Student: The target is a STAS/SEC14 domain-containing protein from Cytophagales: MVTRLLHETPVLALSHDEFTDWLYLEWYGAPTLAQVQESCAIIGQVLREDNTQKVLCDISQVVHPNQEAVQWALTEWLPTVRNVGLRYVAWVYSQHYIIGRETFDRLHVLLTDPVVAAFDDLASAYDWLQQQA

The starting binder is: HDDDEKREDRYRRFRRQFRNLLFGLVRRLLERSKDDEDNKEVYEFLERMDKLLNNGDFDELERNLDEAKDDLSGDELEIIEEMFELIREFRR

The predicted pose of the binder on its target:
Amino acid sequence: MVTRLLHETPVLALSHDEFTDWLYLEWYGAPTLAQVQESCAIIGQVLREDNTQKVLCDISQVVHPNQEAVQWALTEWLPTVRNVGLRYVAWVYSQHYIIGRETFDRLHVLLTDPVVAAFDDLASAYDWLQQQA
Amino acid sequence: HDDDEKREDRYRRFRRQFRNLLFGLVRRLLERSKDDEDNKEVYEFLERMDKLLNNGDFDELERNLDEAKDDLSGDELEIIEEMFELIREFRR
């Protein structure tokens, strides 16, 4: 077992993958903006403490996407953690996000620090993130 | 409702434990990989297993795990047996 659970909230399981040395974020359910903000504060604390450069952000199990929370995370929260060494984020789309993907796709391609790349499946995200320096 | 919350918690634990074993297996397969074609096959395996997990297709998960045994070492076989046990326990 190479993944260690660090924190759990009602909407997030936050783990450290000791082989790849990245954080694995598994999001669940129908996160509210407030729940996302609370969870992101915890993620930020872990990033500062562990000096982790990579995050695998898996929202495939989110059943009710919250576009306000996604926009907030990409535009307000992510800049607050770029100075702590985070360089790459691989984002795995929710199965329920078919119509709402355009806003995320447009926003994430504008990000260069950290780089955020999006994927339809976990394997593509894992492969891409593993290849980053 | 408490029963719904308990089922969701049980599913989350199962999914996390299964995925942790799957990542461990994938890492070991990548360590054995000799070229880009081998790497591609490992990532295709990961994609296939993740889709089956997300769909709850446990019969196909078990069939794919059984098929994957052919060239595995003792540690890799232990991971697969643990994955079978997780599926059996979750389906009980």

Tutor: Every structure and every effect on binding here is computed, not measured.

Student: Is the K51->R, N55->R variant predicted to bind more strongly or weakly than the start?

Tutor: More strongly, so it becomes the baseline. Neither helix 2 position touches the target steadily, before or after, so the effect seems indirect. The binder's R12 gains a salt bridge to target E8, its V26 meets target Y126, and its E47 no longer crowds the like-charged target D121.

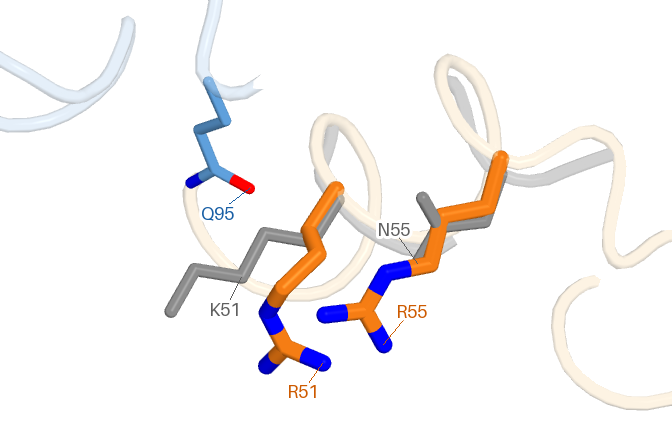
K51->R and N55->R with target Q95, showing old side chains in gray, new ones in orange and target residues in blue. In every panel, a dashed line is a polar contact in that particular model; the description keeps to bonds found in a majority of the models.

Student: Would R15->L with D50->F make predicted binding better or worse?

Tutor: Far worse, with no reliable docking. In helix 1, R15 forms a salt bridge with target E26 and a hydrogen bond with S60, while D50 in helix 2 rests against target L122. Leucine can make neither bond, though either swap could be responsible.

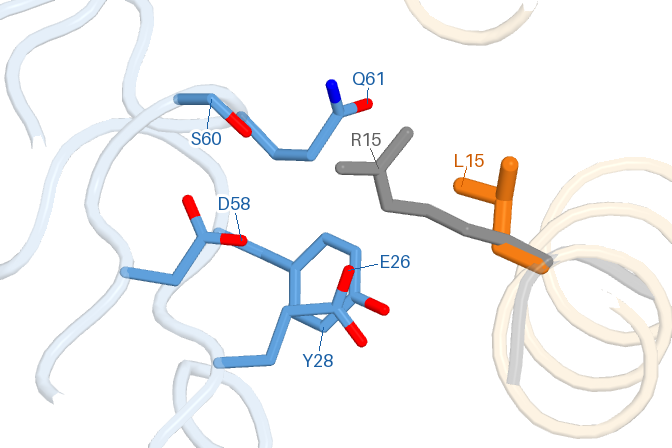
R15->L laid onto the earlier pose, with target E26, S60 and Q61.

Student: Where does R15->Q, R27->M, I87->F stand against the baseline?

Tutor: Far behind in the predictions, with no dependable pose. The swaps remove the charge facing target E26 and the helix 1 arginine lying against target F19. I87, in helix 4, has no steady target contact.

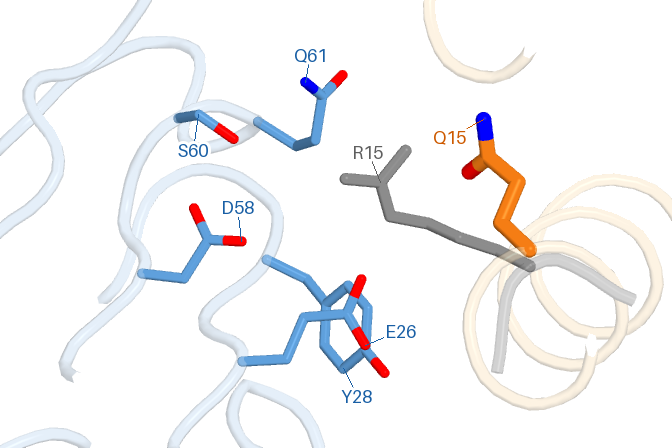
R15->Q with target E26, S60 and Q61.

Student: Do R19->K, N20->S and E31->L, all in helix 1, favour or disfavour binding?

Tutor: They favour it in the model, and all are carried forward. K19 keeps arginine's hydrogen bond to target Y24 and salt bridge to D58, and adds one to E26, so lysine seems to suit this acidic patch. The smaller S20 still hydrogen-bonds to target T3, while position 31 stays off the interface.

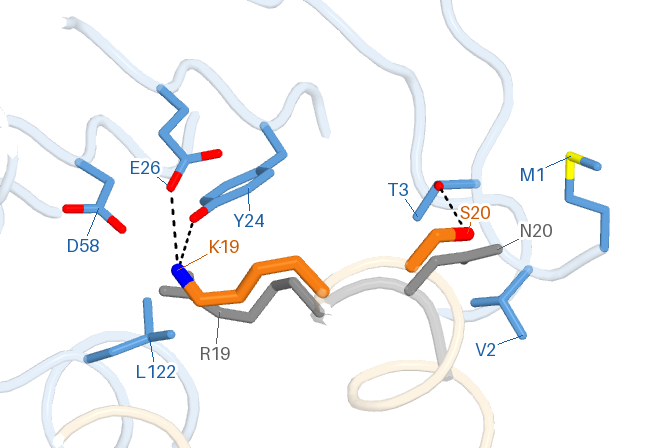
R19->K and N20->S with target T3, Y24, E26 and D58.

Student: Is F23->L, R27->M, E47->Q a stronger or weaker binder?

Tutor: Weaker, as predicted. F23, in helix 1, touches target Y24, L122 and Y126, but leucine reaches only Y126. M27 still meets target F19, and Q47 in helix 2 gains a hydrogen bond to target D121. Lost hydrophobic contact may outweigh that gain.

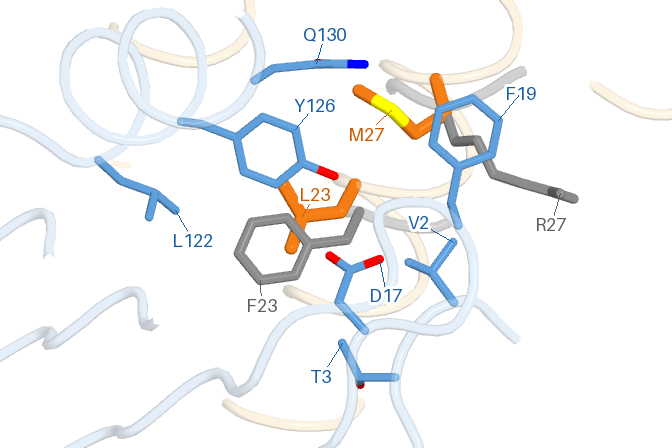
F23->L and R27->M with target F19, L122 and Y126.

Student: Would Y11->R, L30->A and E47->W make things better or worse?

Tutor: Neither, by the predictions, so the baseline stays. In helix 1, R11 turns a glancing contact with target Q61 into a hydrogen bond, while A30 gives up a faint touch on target Y126. W47 lies against target D121, as glutamate does. Small gains and losses may cancel.

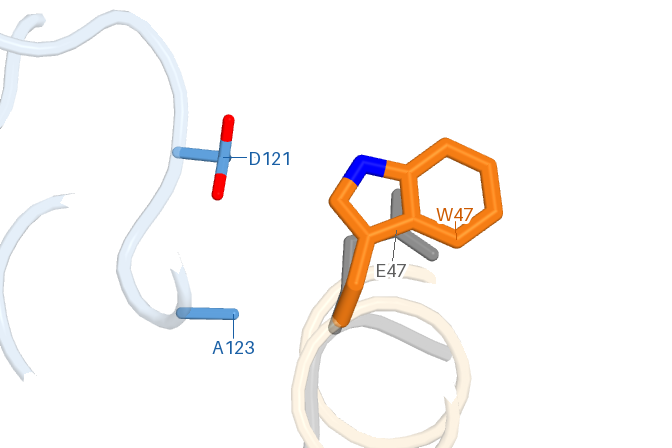
E47->W with target D121 and A123.

Student: Where does G24->A, V26->A, D50->N stand?

Tutor: Far behind in computed binding. In helix 1, A24 meets target V2 more fully, but A26 loses target Y126. N50 still touches target L122, now without a charge. These modest changes don't explain so large a drop.

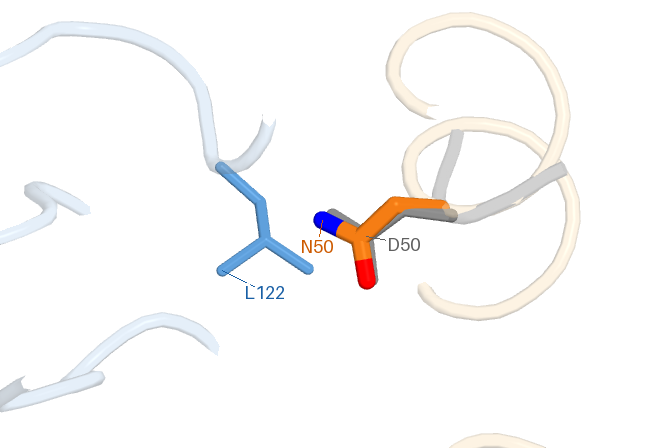
D50->N with target L122.

Student: Do R15->N, S20->E and L30->A favour binding?

Tutor: They are predicted to disfavour it. N15 hydrogen-bonds to target E26 and Y28 but cannot form a salt bridge, E20 loses serine's hydrogen bond to target T3, and A30 leaves target Y126. Since A30 also appears in a variant that holds level, I suspect the other two.

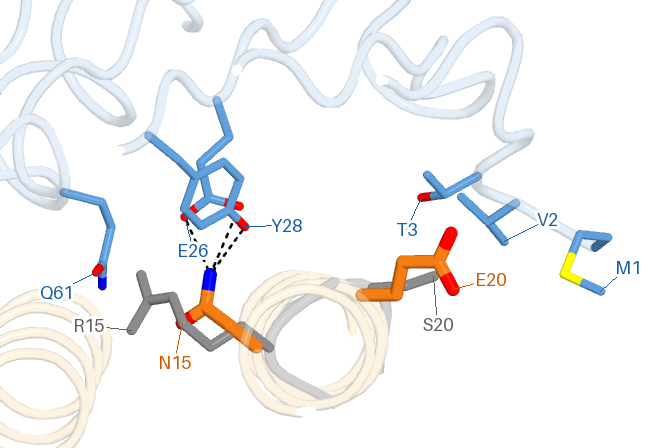
R15->N and S20->E with target T3, E26 and Y28.

Student: Is Y11->H, R27->V, D50->H stronger or weaker?

Tutor: Much weaker in the model, which finds no trustworthy placement. Y11 only grazes target Q61, so the likelier causes are short valine replacing the long side chain against target F19, or a ring replacing aspartate beside target L122.

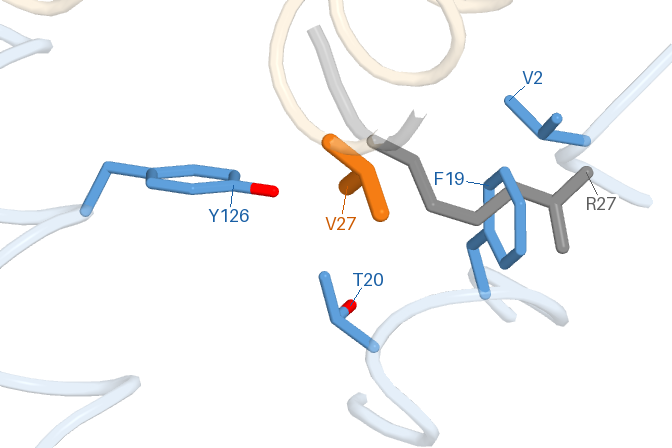
R27->V with target F19 and Y126.

Student: Would just R15->Q and R27->M be better or worse?

Tutor: Far worse, the prediction says, though the binder still docks. Q15 loses arginine's hold on target E26, Y28 and Q61, whereas M27 keeps target F19 and adds Y126. The contacts point to position 15, without clearing methionine.

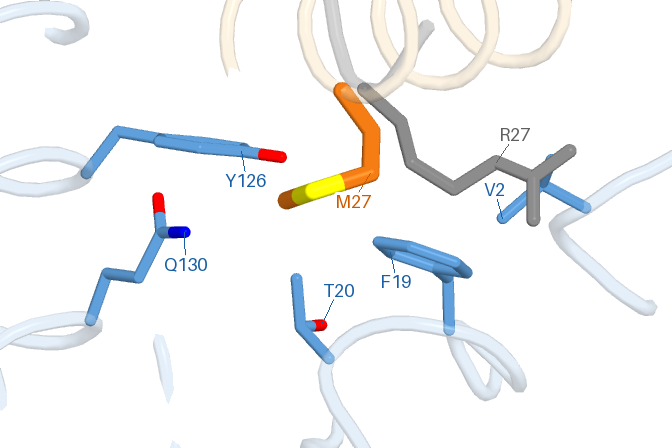
R27->M with target F19 and Y126.

Student: Where do S20->A and F23->K leave the binder?

Tutor: Far behind, with no credible complex predicted. Alanine lacks the hydroxyl that bonds to target T3, and lysine would bring a charge among target Y24, L122 and Y126, where burying it is probably costly.

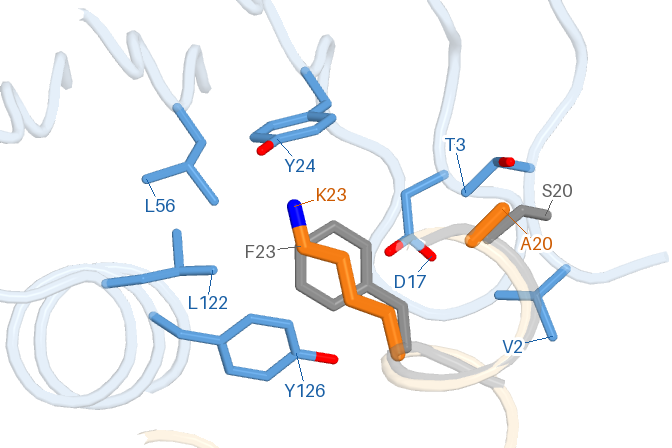
F23->K and S20->A laid onto the earlier pose, with target T3, Y24, L122 and Y126.

Student: Do K19->A, R27->F and Y43->M favour or disfavour binding?

Tutor: They strongly disfavour it in the model, leaving the pose uncertain. Alanine cannot make K19's salt bridges to target E26 and D58. The variant also alters the contact with target F19 and removes the helix 2 ring lying across target A123, Y126 and D127, so the blame can't be divided.

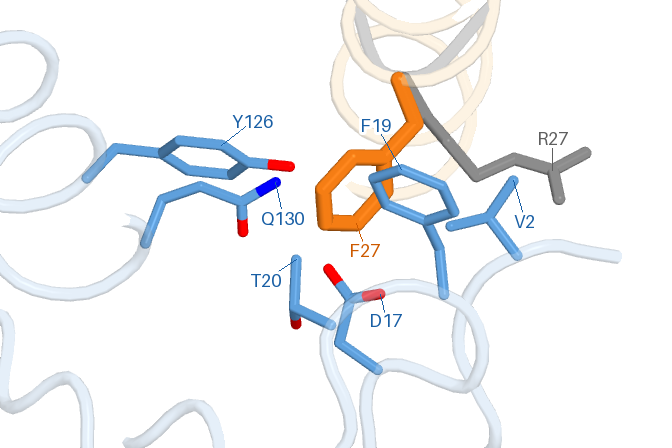
R27->F laid onto the earlier pose, with target F19 and Y126.

Student: Is R15->F, K19->E, N54->E stronger or weaker?

Tutor: Predicted to be far weaker, without a settled pose. Both positive charges facing target E26 vanish, and E19 would probably repel target E26 and D58. In helix 2, another acid replaces the asparagine that hydrogen-bonds to target Q61.

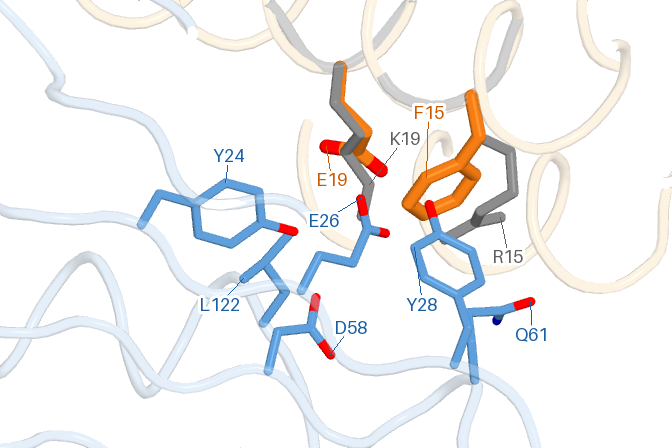
K19->E and R15->F laid onto the earlier pose, with target E26, D58 and Q61.

Student: Would Y11->Q, F23->I and V26->I be better or worse?

Tutor: Far worse in the prediction, which gives no reliable pose. Binder positions 23 and 26 both touch target Y126, so reshaping them together may spoil the fit, while Y11 has little contact to lose. No single swap is isolated.

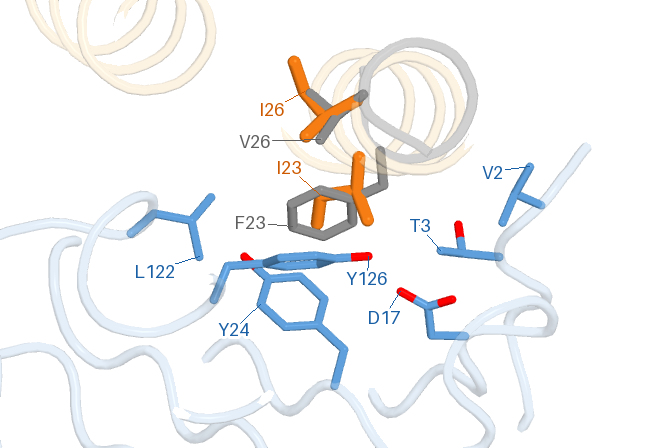
F23->I and V26->I with target Y24, L122 and Y126.

Student: Where does R15->E, F23->M, D50->F stand?

Tutor: Far behind, with no convincing docking predicted. E15 would face target E26 with the same charge, a plausible cause. The binder also loses its ring against target Y24 and Y126, and gains bulk beside target L122.

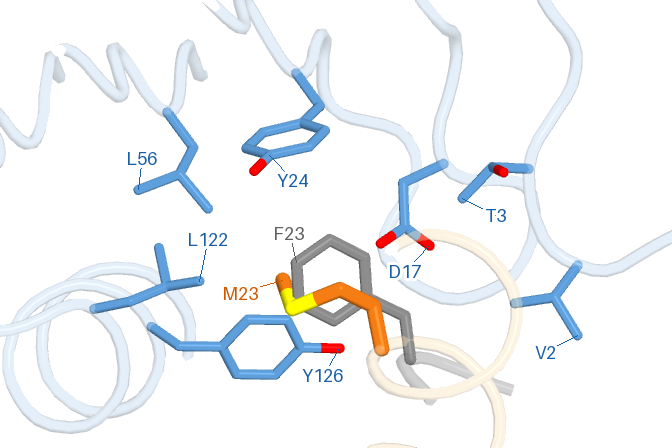
F23->M with target Y24, L122 and Y126.

Student: Do L22->F, F23->I and E47->Q favour or disfavour binding?

Tutor: They favour predicted binding, and this becomes the baseline. In helix 1, F22 reaches target L122, which leucine does not steadily touch. I23 keeps target Y24, L122 and Y126 and adds V2. Q47 hydrogen-bonds to target D121, replacing an acid beside an acid. Both I23 and Q47 also occur in losing variants, so the combination seems to matter.

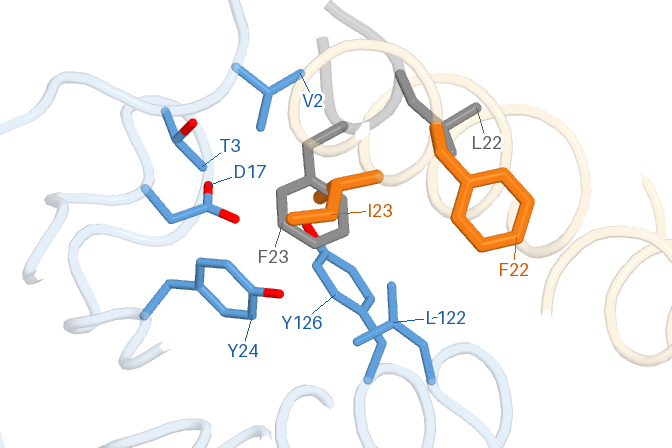
F23->I and L22->F with target V2, Y24, L122 and Y126.

Student: Is R27->M with R28->P stronger or weaker?

Tutor: Much weaker, with no firm pose predicted. R27 now lies against target F19 and Y126. R28 has no steady target contact, but proline lacks the backbone hydrogen a helix needs and may distort helix 1.

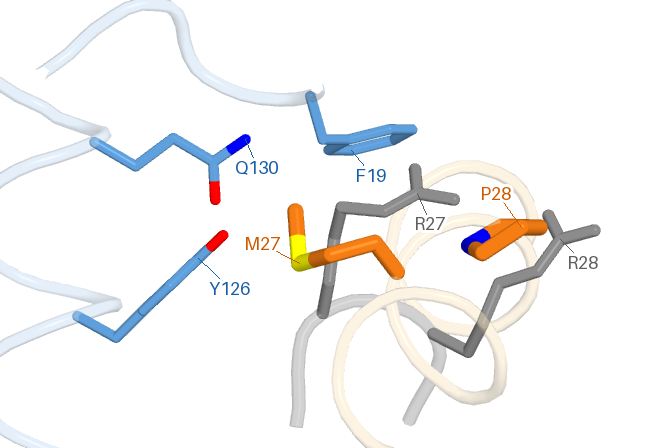
R27->M and R28->P with target F19 and Y126.

Student: Would I23->L, R28->P and N54->D be better or worse?

Tutor: Far worse, as modelled. L23 loses target V2, and D54 bonds to target Q61 and H96 instead of S60 and Q61. The binder's Q17 and L21 also let go of target M1, which would fit proline disturbing their helix.

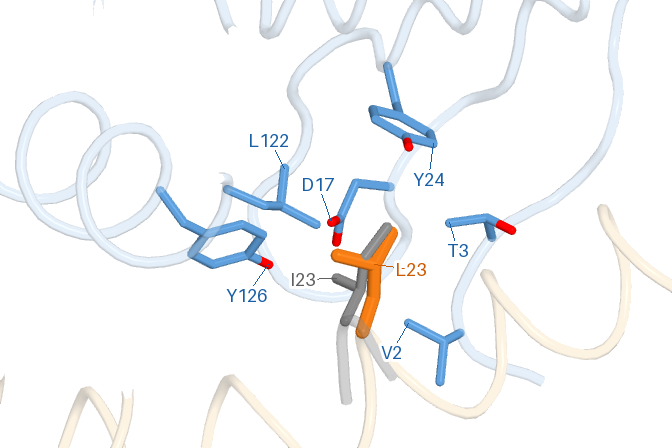
I23->L with target V2, Y24, L122 and Y126.

Student: Where does K6->R with R27->M stand?

Tutor: Far behind in the predictions, with no dependable docking. K6, early in helix 1, has no steady target contact and keeps its charge. That casts suspicion on losing R27 against target F19 and Y126, although methionine reaches both in an earlier variant, so contacts alone don't explain it.

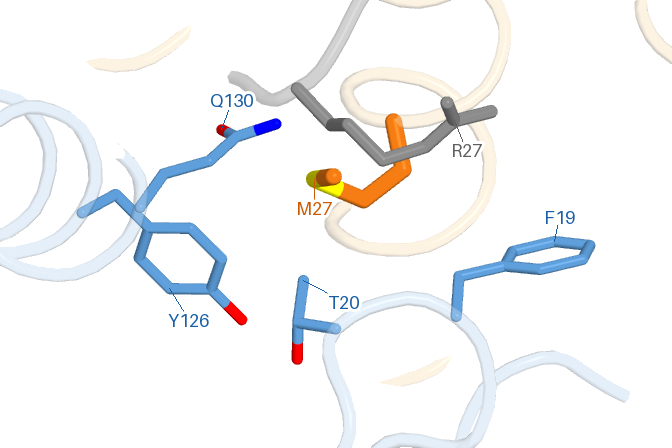
R27->M with target F19 and Y126.

Student: Which design is best overall, and what does this target want?

Tutor: The best carries L22->F, F23->I and E47->Q on top of K51->R, N55->R, R19->K, N20->S and E31->L. It is predicted to bind far better than the start, with a confidently modelled interface: HDDDEKREDRYRRFRRQFKSLFIGLVRRLLLRSKDDEDNKEVYEFLQRMDRLLNRGDFDELERNLDEAKDDLSGDELEIIEEMFELIREFRR

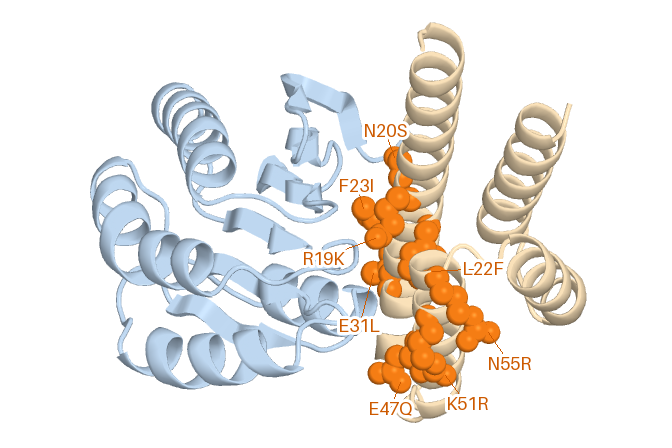
The final complex, with the target in pale blue, the binder in pale orange and side chains that differ from the start as orange spheres.

Tutor: The predictions favour positive charges on helix 1 facing the target's acids: R15 for E26, K19 for E26 and D58, and R16 for E8. They favour a small hydrogen-bonding residue at binder position 20 for target T3, and hydrophobic F22, I23 and V26 against the target's V2, Y24, L122, A123 and Y126. The binder's long R27 covers target F19 and Y126. On helix 2, polar Y43, Q47 and N54 suit target D127, D121 and S60 with Q61, respectively.

The predictions argue against removing the positive charge at binder position 15 or 19, putting a charge at 23, or placing proline at 28. Every variant replacing R27 or D50 also falls behind. Because these swaps all come in groups, each preference remains an inference.